Designing a minibinder against a dipteran K Homology domain-containing protein

The starting design is a 64-residue minibinder, a helix followed by strands, set against a K Homology domain-containing protein from Diptera. Every structure and binding effect described here is computed, and none is measured.

Target: MMCLTATKRYNLNLYKGSSPTVVHEKKKMLDITRDRPIKIAVRVQVPVRDHPKFNFVGKLLGPKGNSLKRLQEETMCKMAVLGKGSMRDRKKEEELRLSGDPRYAHLSEDLHVEISTYTAPAEAHARIAYALAEVRRFLVPCFLSLNDS

Starting design: DDEEELIEIALRIVIIIIYLFGDPDATISVEIYIDKDGNINVEIIYTEDGRTLPIEITIELPPQ

The predicted pose of the binder on its target:
């Protein structure tokens, strides 16, 4: 799909004690205080090429998927490990990818974690922020080797 | 108006993503577009290299 209906470009300067370039708009804050829910979904690519021997899928899921289940409960977000390499049985994965079944179309994409939540805007933002921080711990193996804290 | 609020939420999430995964010394451009379904999509692009950060954001409003 090559649909591009509107594009805005923002420059974020993070060099020094800089702030976001987004202007504060007080007159429209009333809409954000409403309880109308939104869905926020974030896709985070798993760095398999940077760490080819690391078992990201096994670490994220944990025994019987319990680590991912705990993350979902703690963050109040839905999480899924998708894409190429997300299934343990590589022959079955290839078979499903070639089947043309839309449920398995994601197997043609690079390995990623999908995180989503559906709630009021301020809470949705908070849930996603927390979930990203937690998932990052599983995607950056070199942090684990810095001091084994 | 609603579009502006959703874009503001998206930009707050971009700031978090850049803090968590990005290079804080780089200048980064954020490209935001609305797809055919009305969803807001965000891509993060390094301004010098044009590379896209491998994190995507989608924000949907529920059907009325």
């Amino acid at each position: 799909m090559m649909c591009l209906t509107a594009t805005k470009r923002y420059n974020l300067n993070l060099y020094k004690g800089s702030s976001p370039t987004v202007v504060h708009e007080k007159k429209k804050m009333l809409d954000i205080t409403r309880d109308r829910p939104i869905k926020i979904a974030v896709r985070v690519q798993v760095p398999v090429r940077d760490h080819p021997k690391f078992n990201f899928v096994g670490k994220l899921l944990g025994p019987k998927g319990n680590s991912l289940k705990r993350l979902q409960e703690e963050t109040m977000c839905k999480m899924a490990v998708l894409g190429k390499g997300s299934m343990r049985d590589r022959k079955k994965e290839e078979e499903l990818r070639l089947s043309g079944d839309p449920r398995y179309a994601h197997l043609s994409e690079d390995l990623h974690v999908e995180i989503s939540t559906y709630t009021a805007p301020a809470e949705a933002h908070a849930r996603i922020a927390y979930a990203l921080a937690e998932v990052r711990r599983f995607l950056v193996p070199c942090f684990l080797s810095l001091n084994d804290s | 108006d609603d579009e502006e609020e959703l874009i503001e939420i998206a930009l707050r999430i971009v700031i978090i993503i850049i803090y968590l995964f990005g290079d804080p010394d780089a200048t980064i451009s954020v490209e935001i577009y609305i797809d055919k379904d009305g969803n807001i999509n965000v891509e993060i692009i390094y301004t010098e290299d044009g590379r896209t950060l491998p994190i995507e954001i989608t924000i949907e409003l529920p059907p009325q």

The binder's first strand pairs with the target strand around Y10 and L12, and its third strand with the target strand from K39 to Q45. Its helix lays I16, I17, L20 and F21 along the target helix running through H125, A129, L132 and R136. Each round edits the current lead, initially this design, and is compared with it. Edited positions always belong to the binder.

Q: Round 1 makes E60D, in the third strand. How does it fare?

A: It comes out behind in the prediction and is dropped. Aspartate keeps the backbone hydrogen bond to target K39 but loses glutamate's packing against that lysine, perhaps because it is one carbon shorter. Binder V30 also loses its backbone bond to target Y10.

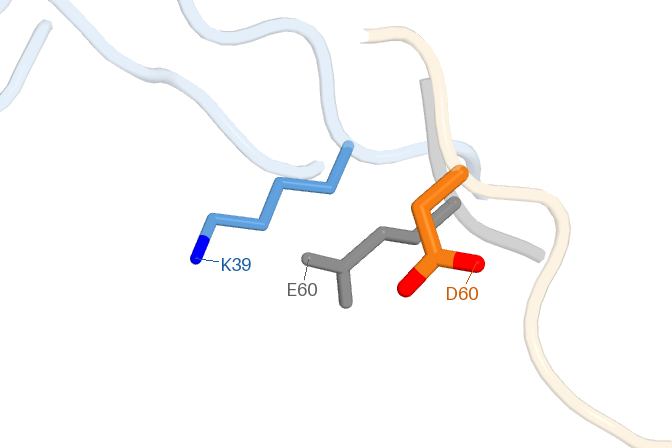
E60D beside target K39, with the old side chain gray, the new one orange and target residues blue. In every panel, a dashed line is a polar contact in that particular model; the discussion ignores those that don't recur across predictions.

Q: What follows in round 2 from E5F, in the helix, and S29N, in the first strand?

A: Predicted binding is improved, and this becomes the current lead. Binder E5 bonded to the backbone of target D31 and I32, but put its negative charge near D31. Phenylalanine removes that likely repulsion and rests against target R34 and P121. Binder N29 gives up serine's hydrogen bond to target N11. The phenylalanine is the more plausible contributor, though neither edit is tested alone.

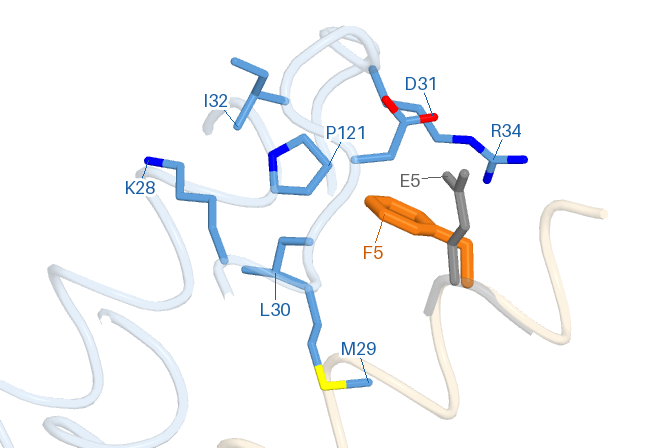
E5F among target L30, D31, I32, R34 and P121.

Q: Round 3 brings P24E and A26S to the loop after the helix. What is the result?

A: The pair scores above the lead, and both edits are carried forward. Binder E24 only grazes target K16, as proline did, while S26 brushes target L14, Y15 and K16, where alanine had no lasting contact. Elsewhere, binder I13 reaches target I128 and binder I34 forms a backbone bond with target T7. The loop may therefore act indirectly, through how the binder settles.

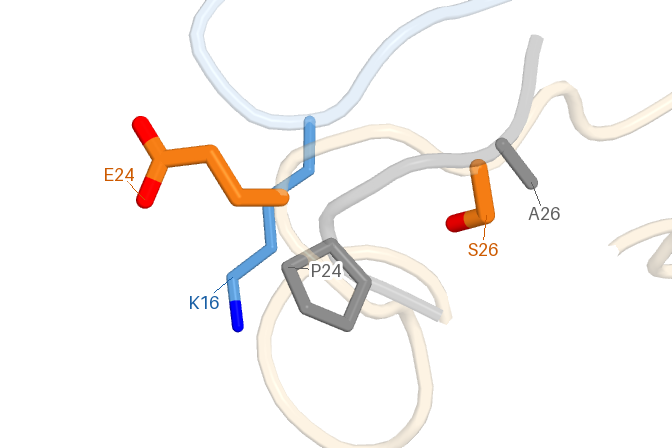
P24E and A26S near target K16, with the old binder overlaid on the new pose.

Q: In the same loop, how does D25G do in round 4?

A: Predicted binding is essentially unchanged, so the lead stays. Aspartate had no lasting contact, whereas flexible glycine forms a backbone hydrogen bond with target K16, as does binder S26. The bond between binder I34 and target T7 disappears, which may offset these additions.

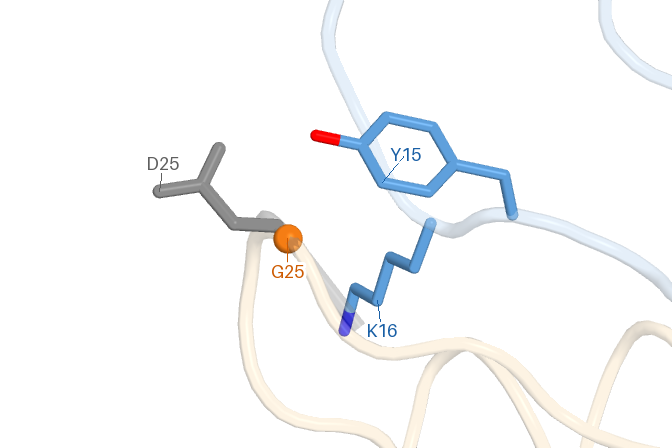
D25G with target Y15 and K16.

Q: Round 5 combines I34D, in the first strand, with E60W. Where does it rank?

A: It underperforms in silico and is set aside. Binder I34 paired its backbone with target T7 and K8 and leaned on K8. Aspartate hydrogen-bonds to both residues but loses the backbone pairing and the packing. Binder W60 keeps its backbone bond and lies against target K39 and A41. Weaker strand pairing is a plausible cause, but the edits are not separated.

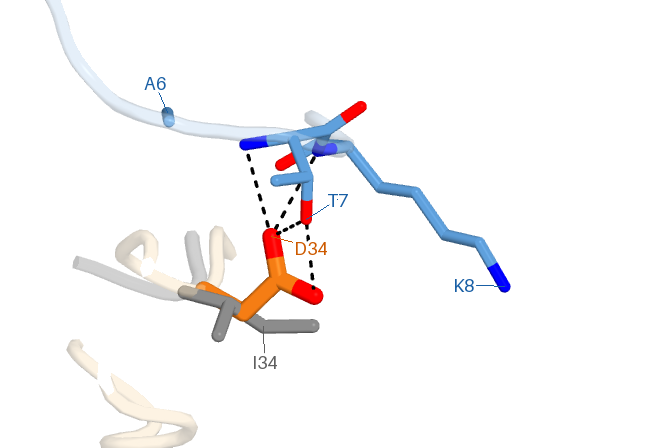
I34D alongside target A6, T7 and K8.

Q: What about round 6, with D1N at the N-terminus and V30I in the first strand?

A: The combination is computed to be unfavorable and is not kept. Either residue at binder position 1 just skims target R34. Binder I30 retains the backbone bond to target L12 and adds packing with L12 and L14, yet binder I34 loses its bond to target T7. The larger side chain may nudge the strand.

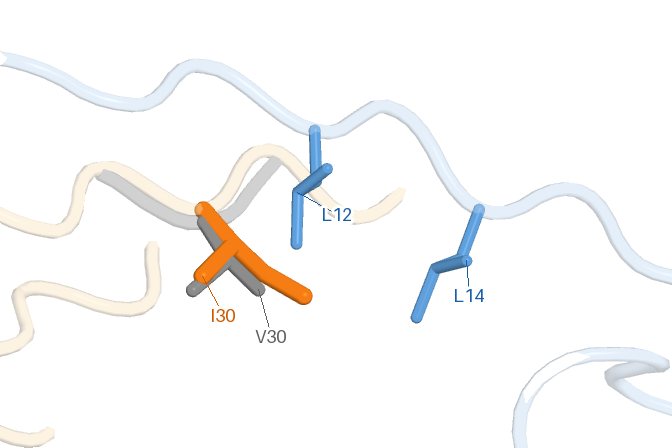
V30I facing target L12 and L14.

Q: Round 7 makes F21R, at the end of the helix, and L61F, after the third strand. What happens?

A: Predicted binding is sharply reduced, and the lead stands. Binder F21 lay against target R136, and binder L61 against target R36. The variant cannot be placed reliably, so its contacts are unknown. An arginine beside target R136 could bring repulsion, although the bulkier F61 may also matter.

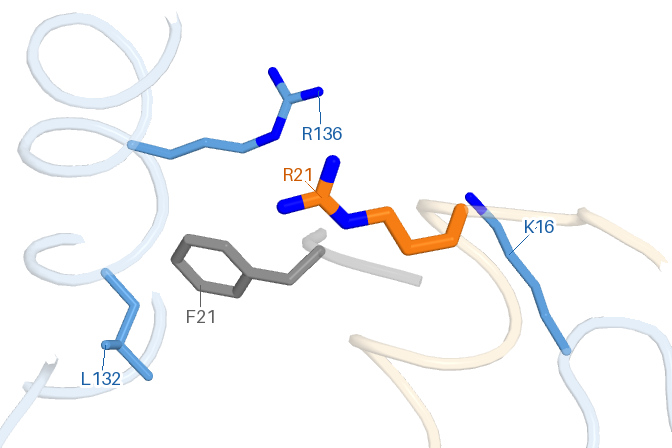
F21R near target K16, L132 and R136, with the variant overlaid on the earlier design's pose.

Q: How do the helix edits I9F and R12W compare in round 8?

A: They score below the lead and are discarded. Binder F9 extends isoleucine's contact with target L30 to I38, I40, P121, A124 and H125. Binder W12 still meets target L30, but loses arginine's hydrogen bond to the target K28 backbone and its contact with target H125. That loss, or crowding by the rings, may outweigh the added packing.

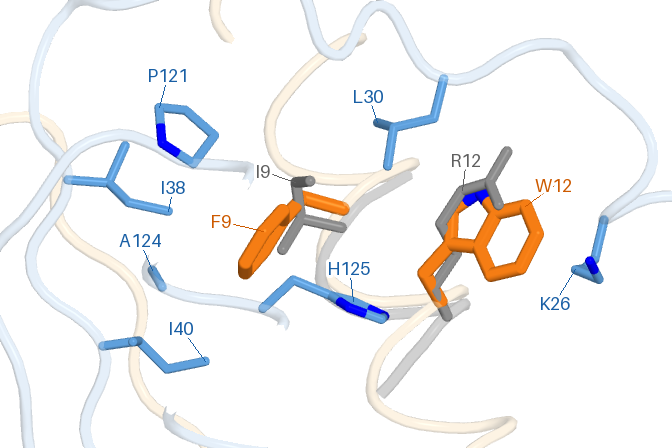
I9F and R12W among target L30, I38, I40, P121 and H125.

Q: Round 9 tries I32V, in the first strand. What is the effect?

A: Predicted binding is reduced, so isoleucine stays. Valine preserves both the backbone bond and the packing with target Y10. Farther away, binder L61 and P62 lose touch with target R36 and Y118. The local contacts do not explain the drop.

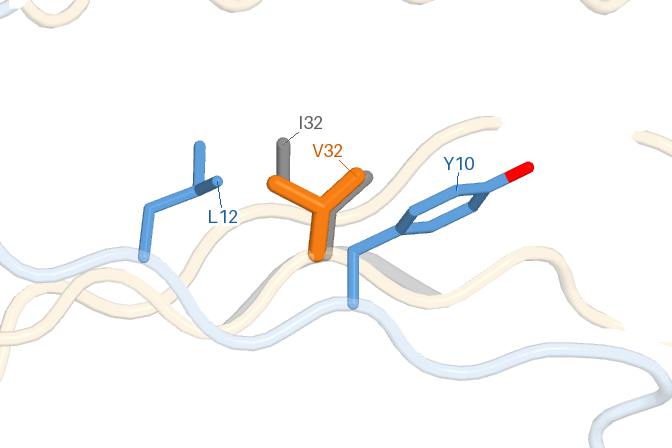
I32V next to target Y10 and L12.

Q: What if round 10 pairs I32V with the loop edit D23E?

A: The pair comes out level in the prediction and is not adopted. Binder V32 again holds target Y10, and E23, like aspartate, only brushes target K16. Binder I18 and D25 gain hydrogen bonds to target K16, which might compensate for the valine.

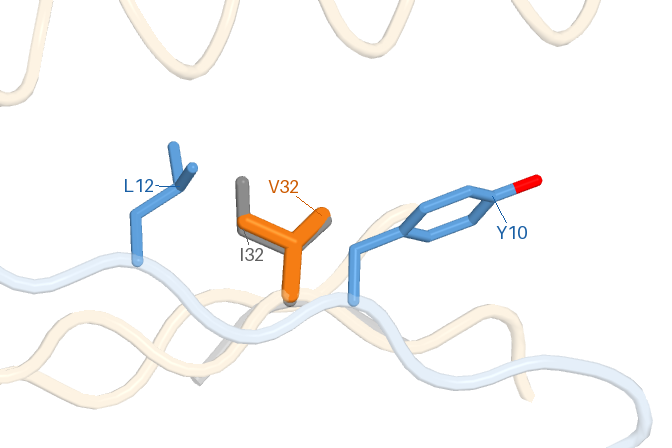
I32V with target Y10 and L12.

Q: Round 11 puts E8P in the helix and E60N in the third strand. How does it do?

A: It falls far behind in the prediction and is dropped. Binder E8 lightly touched target K28 and L30, while proline makes no lasting contact. Binder F5 and R12 lose target L30, and binder D2 loses its salt bridge to target R34. This fits a distorted helix, since proline lacks the amide hydrogen that helices use. Binder N60 may contribute too, as it loses the packing against target K39.

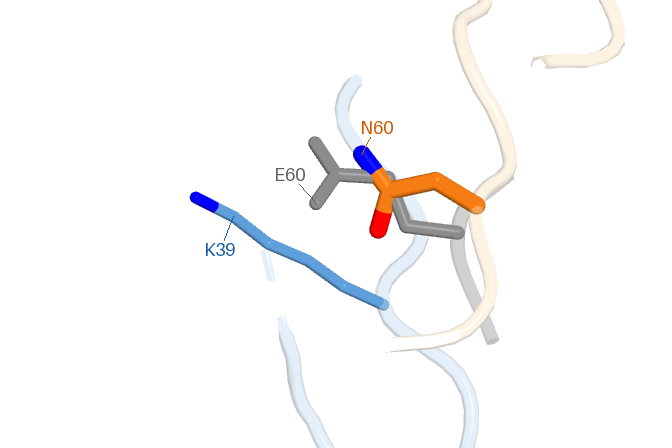
E60N beside target K39.

Q: What comes of I9V and I16V, both in the helix, in round 12?

A: The variant scores about the same, and the lead is retained. Binder V9 leaves target L30 and only skims I38 and I40. Binder V16 keeps target A129 but loses H125. Slightly smaller hydrophobic side chains appear tolerable here.

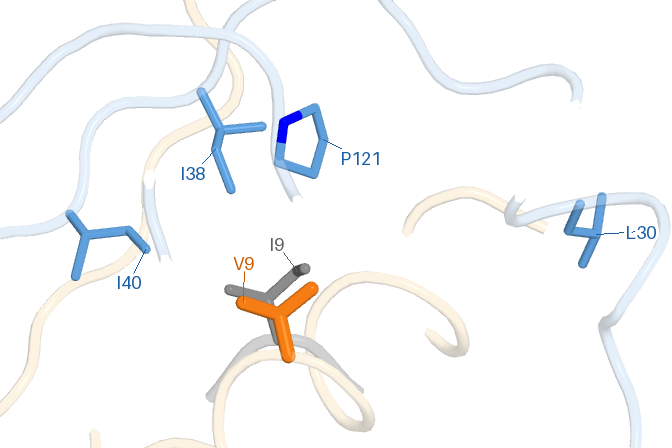
I9V near target L30, I38, I40 and P121.

Q: Round 13 changes the helix with F5I and V14Y. What is the outcome?

A: The pair is computed to be strongly unfavorable and is rejected. In the lead, binder F5 nestles against target L30, R34 and P121, while binder V14 hardly reaches target L14. No trustworthy pose emerges for the variant. Losing the ring or forcing in a large tyrosine could each be responsible.

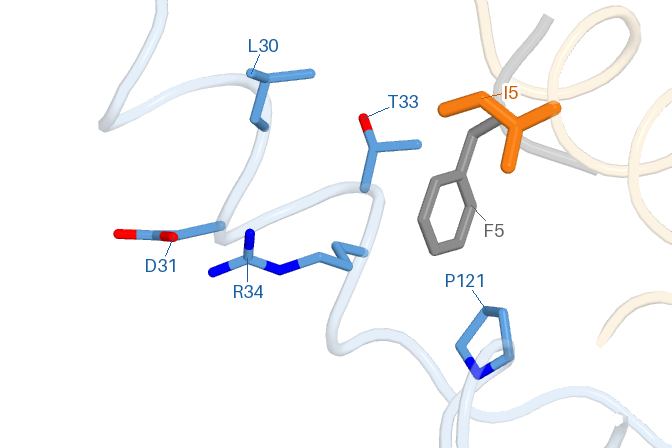
F5I with target L30, D31, T33, R34 and P121.

Q: In round 14, what do L11M in the helix and G22A just beyond it do?

A: Predicted binding hardly moves, and neither edit is kept. Binder M11 settles against target L12, which leucine only grazed, and binder A22 preserves glycine's backbone bond to target K16. The extra hydrophobic contact brings no evident benefit.

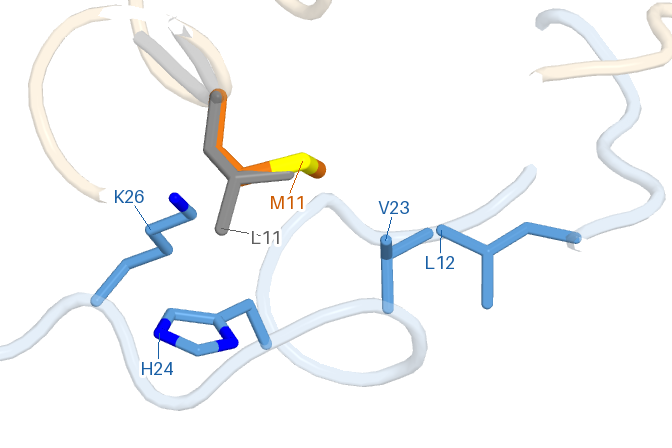
L11M near target L12, V23, H24 and K26.

Q: Round 15 makes P54I, in the third strand. How does it compare?

A: It outperforms the lead in silico and replaces it. Both residues form a backbone bond with target Q45 and rest against it, and binder I34 actually loses its bond to target T7. The contacts therefore do not explain the gain. Isoleucine suits a strand better than proline does, so it may steady the pairing.

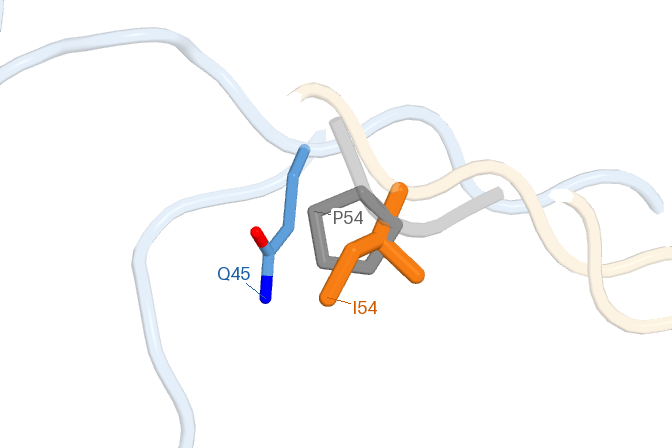
P54I beside target Q45.

Q: What happens in round 16 with Y33W and T58E, in the first and third strands?

A: The prediction shows no real difference, so the lead remains. Binder W33 loses tyrosine's packing with target T7 and R9, while binder E58 keeps threonine's backbone bond to target A41. The tyrosine's contacts seem dispensable in this combination.

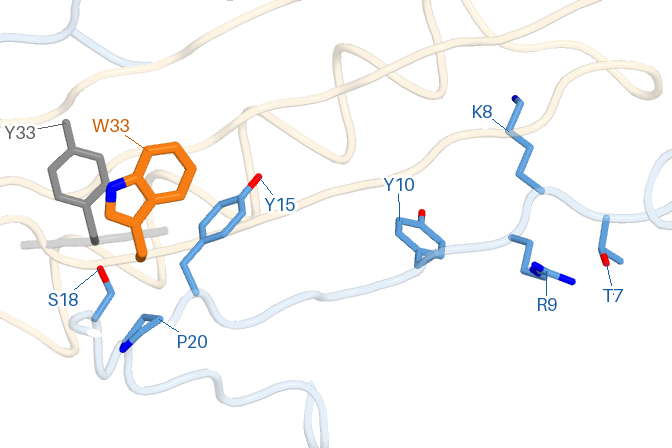
Y33W near target T7, K8, R9 and Y10.

Q: Round 17 tries I59V, in the third strand. What is the result?

A: It scores level with the lead and is not taken up. Isoleucine pressed against target I40, whereas valine only brushes target I38, K39 and I40. Close packing at this spot appears to add little.

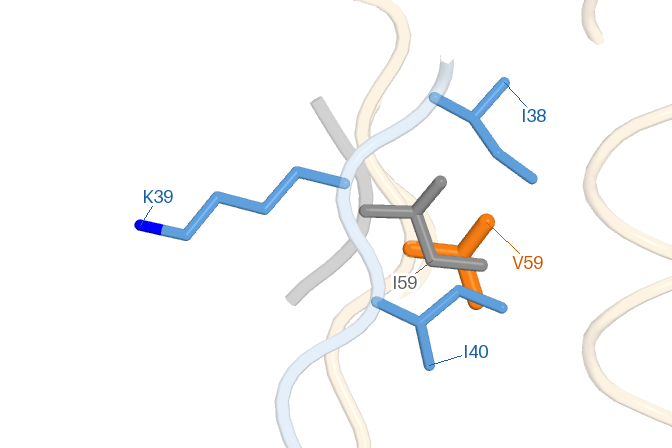
I59V along target I38, K39 and I40.

Q: How does round 18 fare with D25G and T58E together?

A: Predicted binding is about unchanged, and the lead holds. Binder G25 again gains a backbone bond with target K16, and binder E58 maintains the one with target A41. As in round 4, the added loop bond yields no net advantage.

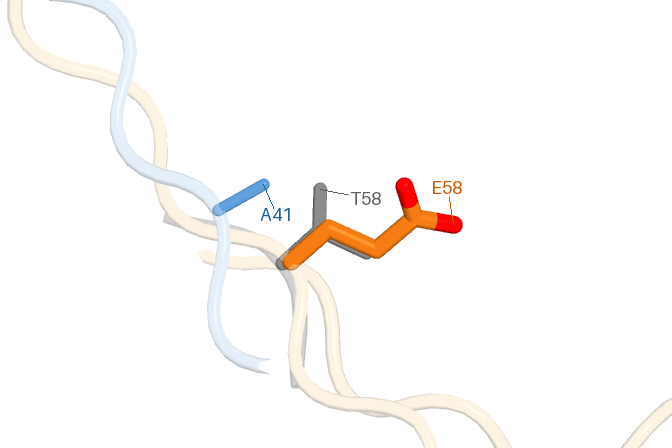
T58E beside target A41.

Q: Round 19 combines D1N with T58E. Where does it land?

A: It comes out even in the prediction and is not carried forward. Binder N1 skims target R34, where aspartate had no lasting contact, and binder E58 still pairs with target A41. This hints that V30I caused the drop in round 6, although the lead has since changed.

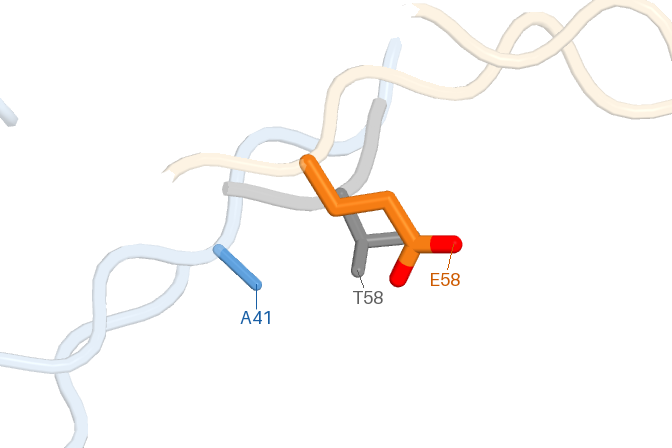
T58E with target A41.

The best design overall comes from round 15 and carries E5F, P24E, A26S, S29N and P54I. It scores far above the start, with a confidently predicted interface. Its first strand has shifted register by two residues, so binder V30 now pairs with target L12 rather than Y10.

Final design: DDEEFLIEIALRIVIIIIYLFGDEDSTINVEIYIDKDGNINVEIIYTEDGRTLIIEITIELPPQ

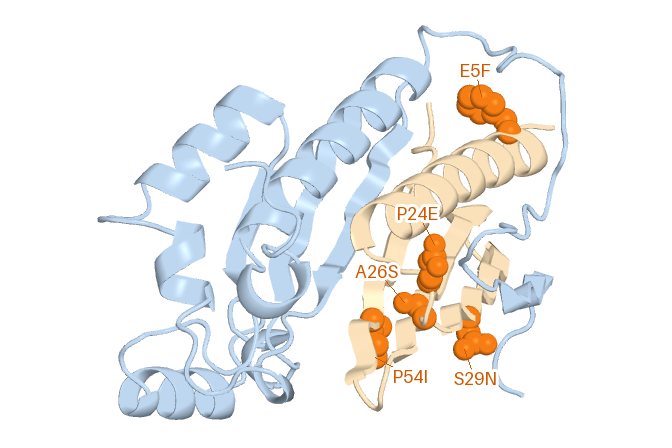
The final complex, with the target pale blue, the binder pale orange and side chains that differ from the start as orange spheres.

The predictions favor a binder that pairs with both target strands. Binder I28, V30, I32 and I34 follow target L14, L12, Y10 and K8, while binder positions 54, 56, 58 and 60 follow target Q45, R43, A41 and K39. Isoleucine is preferred to proline at binder position 54, and glutamate to aspartate at 60, while 58 accepts threonine or glutamate.

Along the binder helix, the favored design places an aromatic F5 by target L30 and P121, R12 against target H125, and hydrophobic I13, I16, I17, L20 and F21 along the target helix. Valine is tolerated at binder positions 9, 16 and 59, and loop residues E24 and S26 are favored as a pair.

Mostly on the evidence of paired edits, the predictions caution against proline within the binder helix, arginine at 21, aspartate at 34, and added bulk at 9, 12, 14 or 30. Extra contacts alone do not reliably improve predicted binding.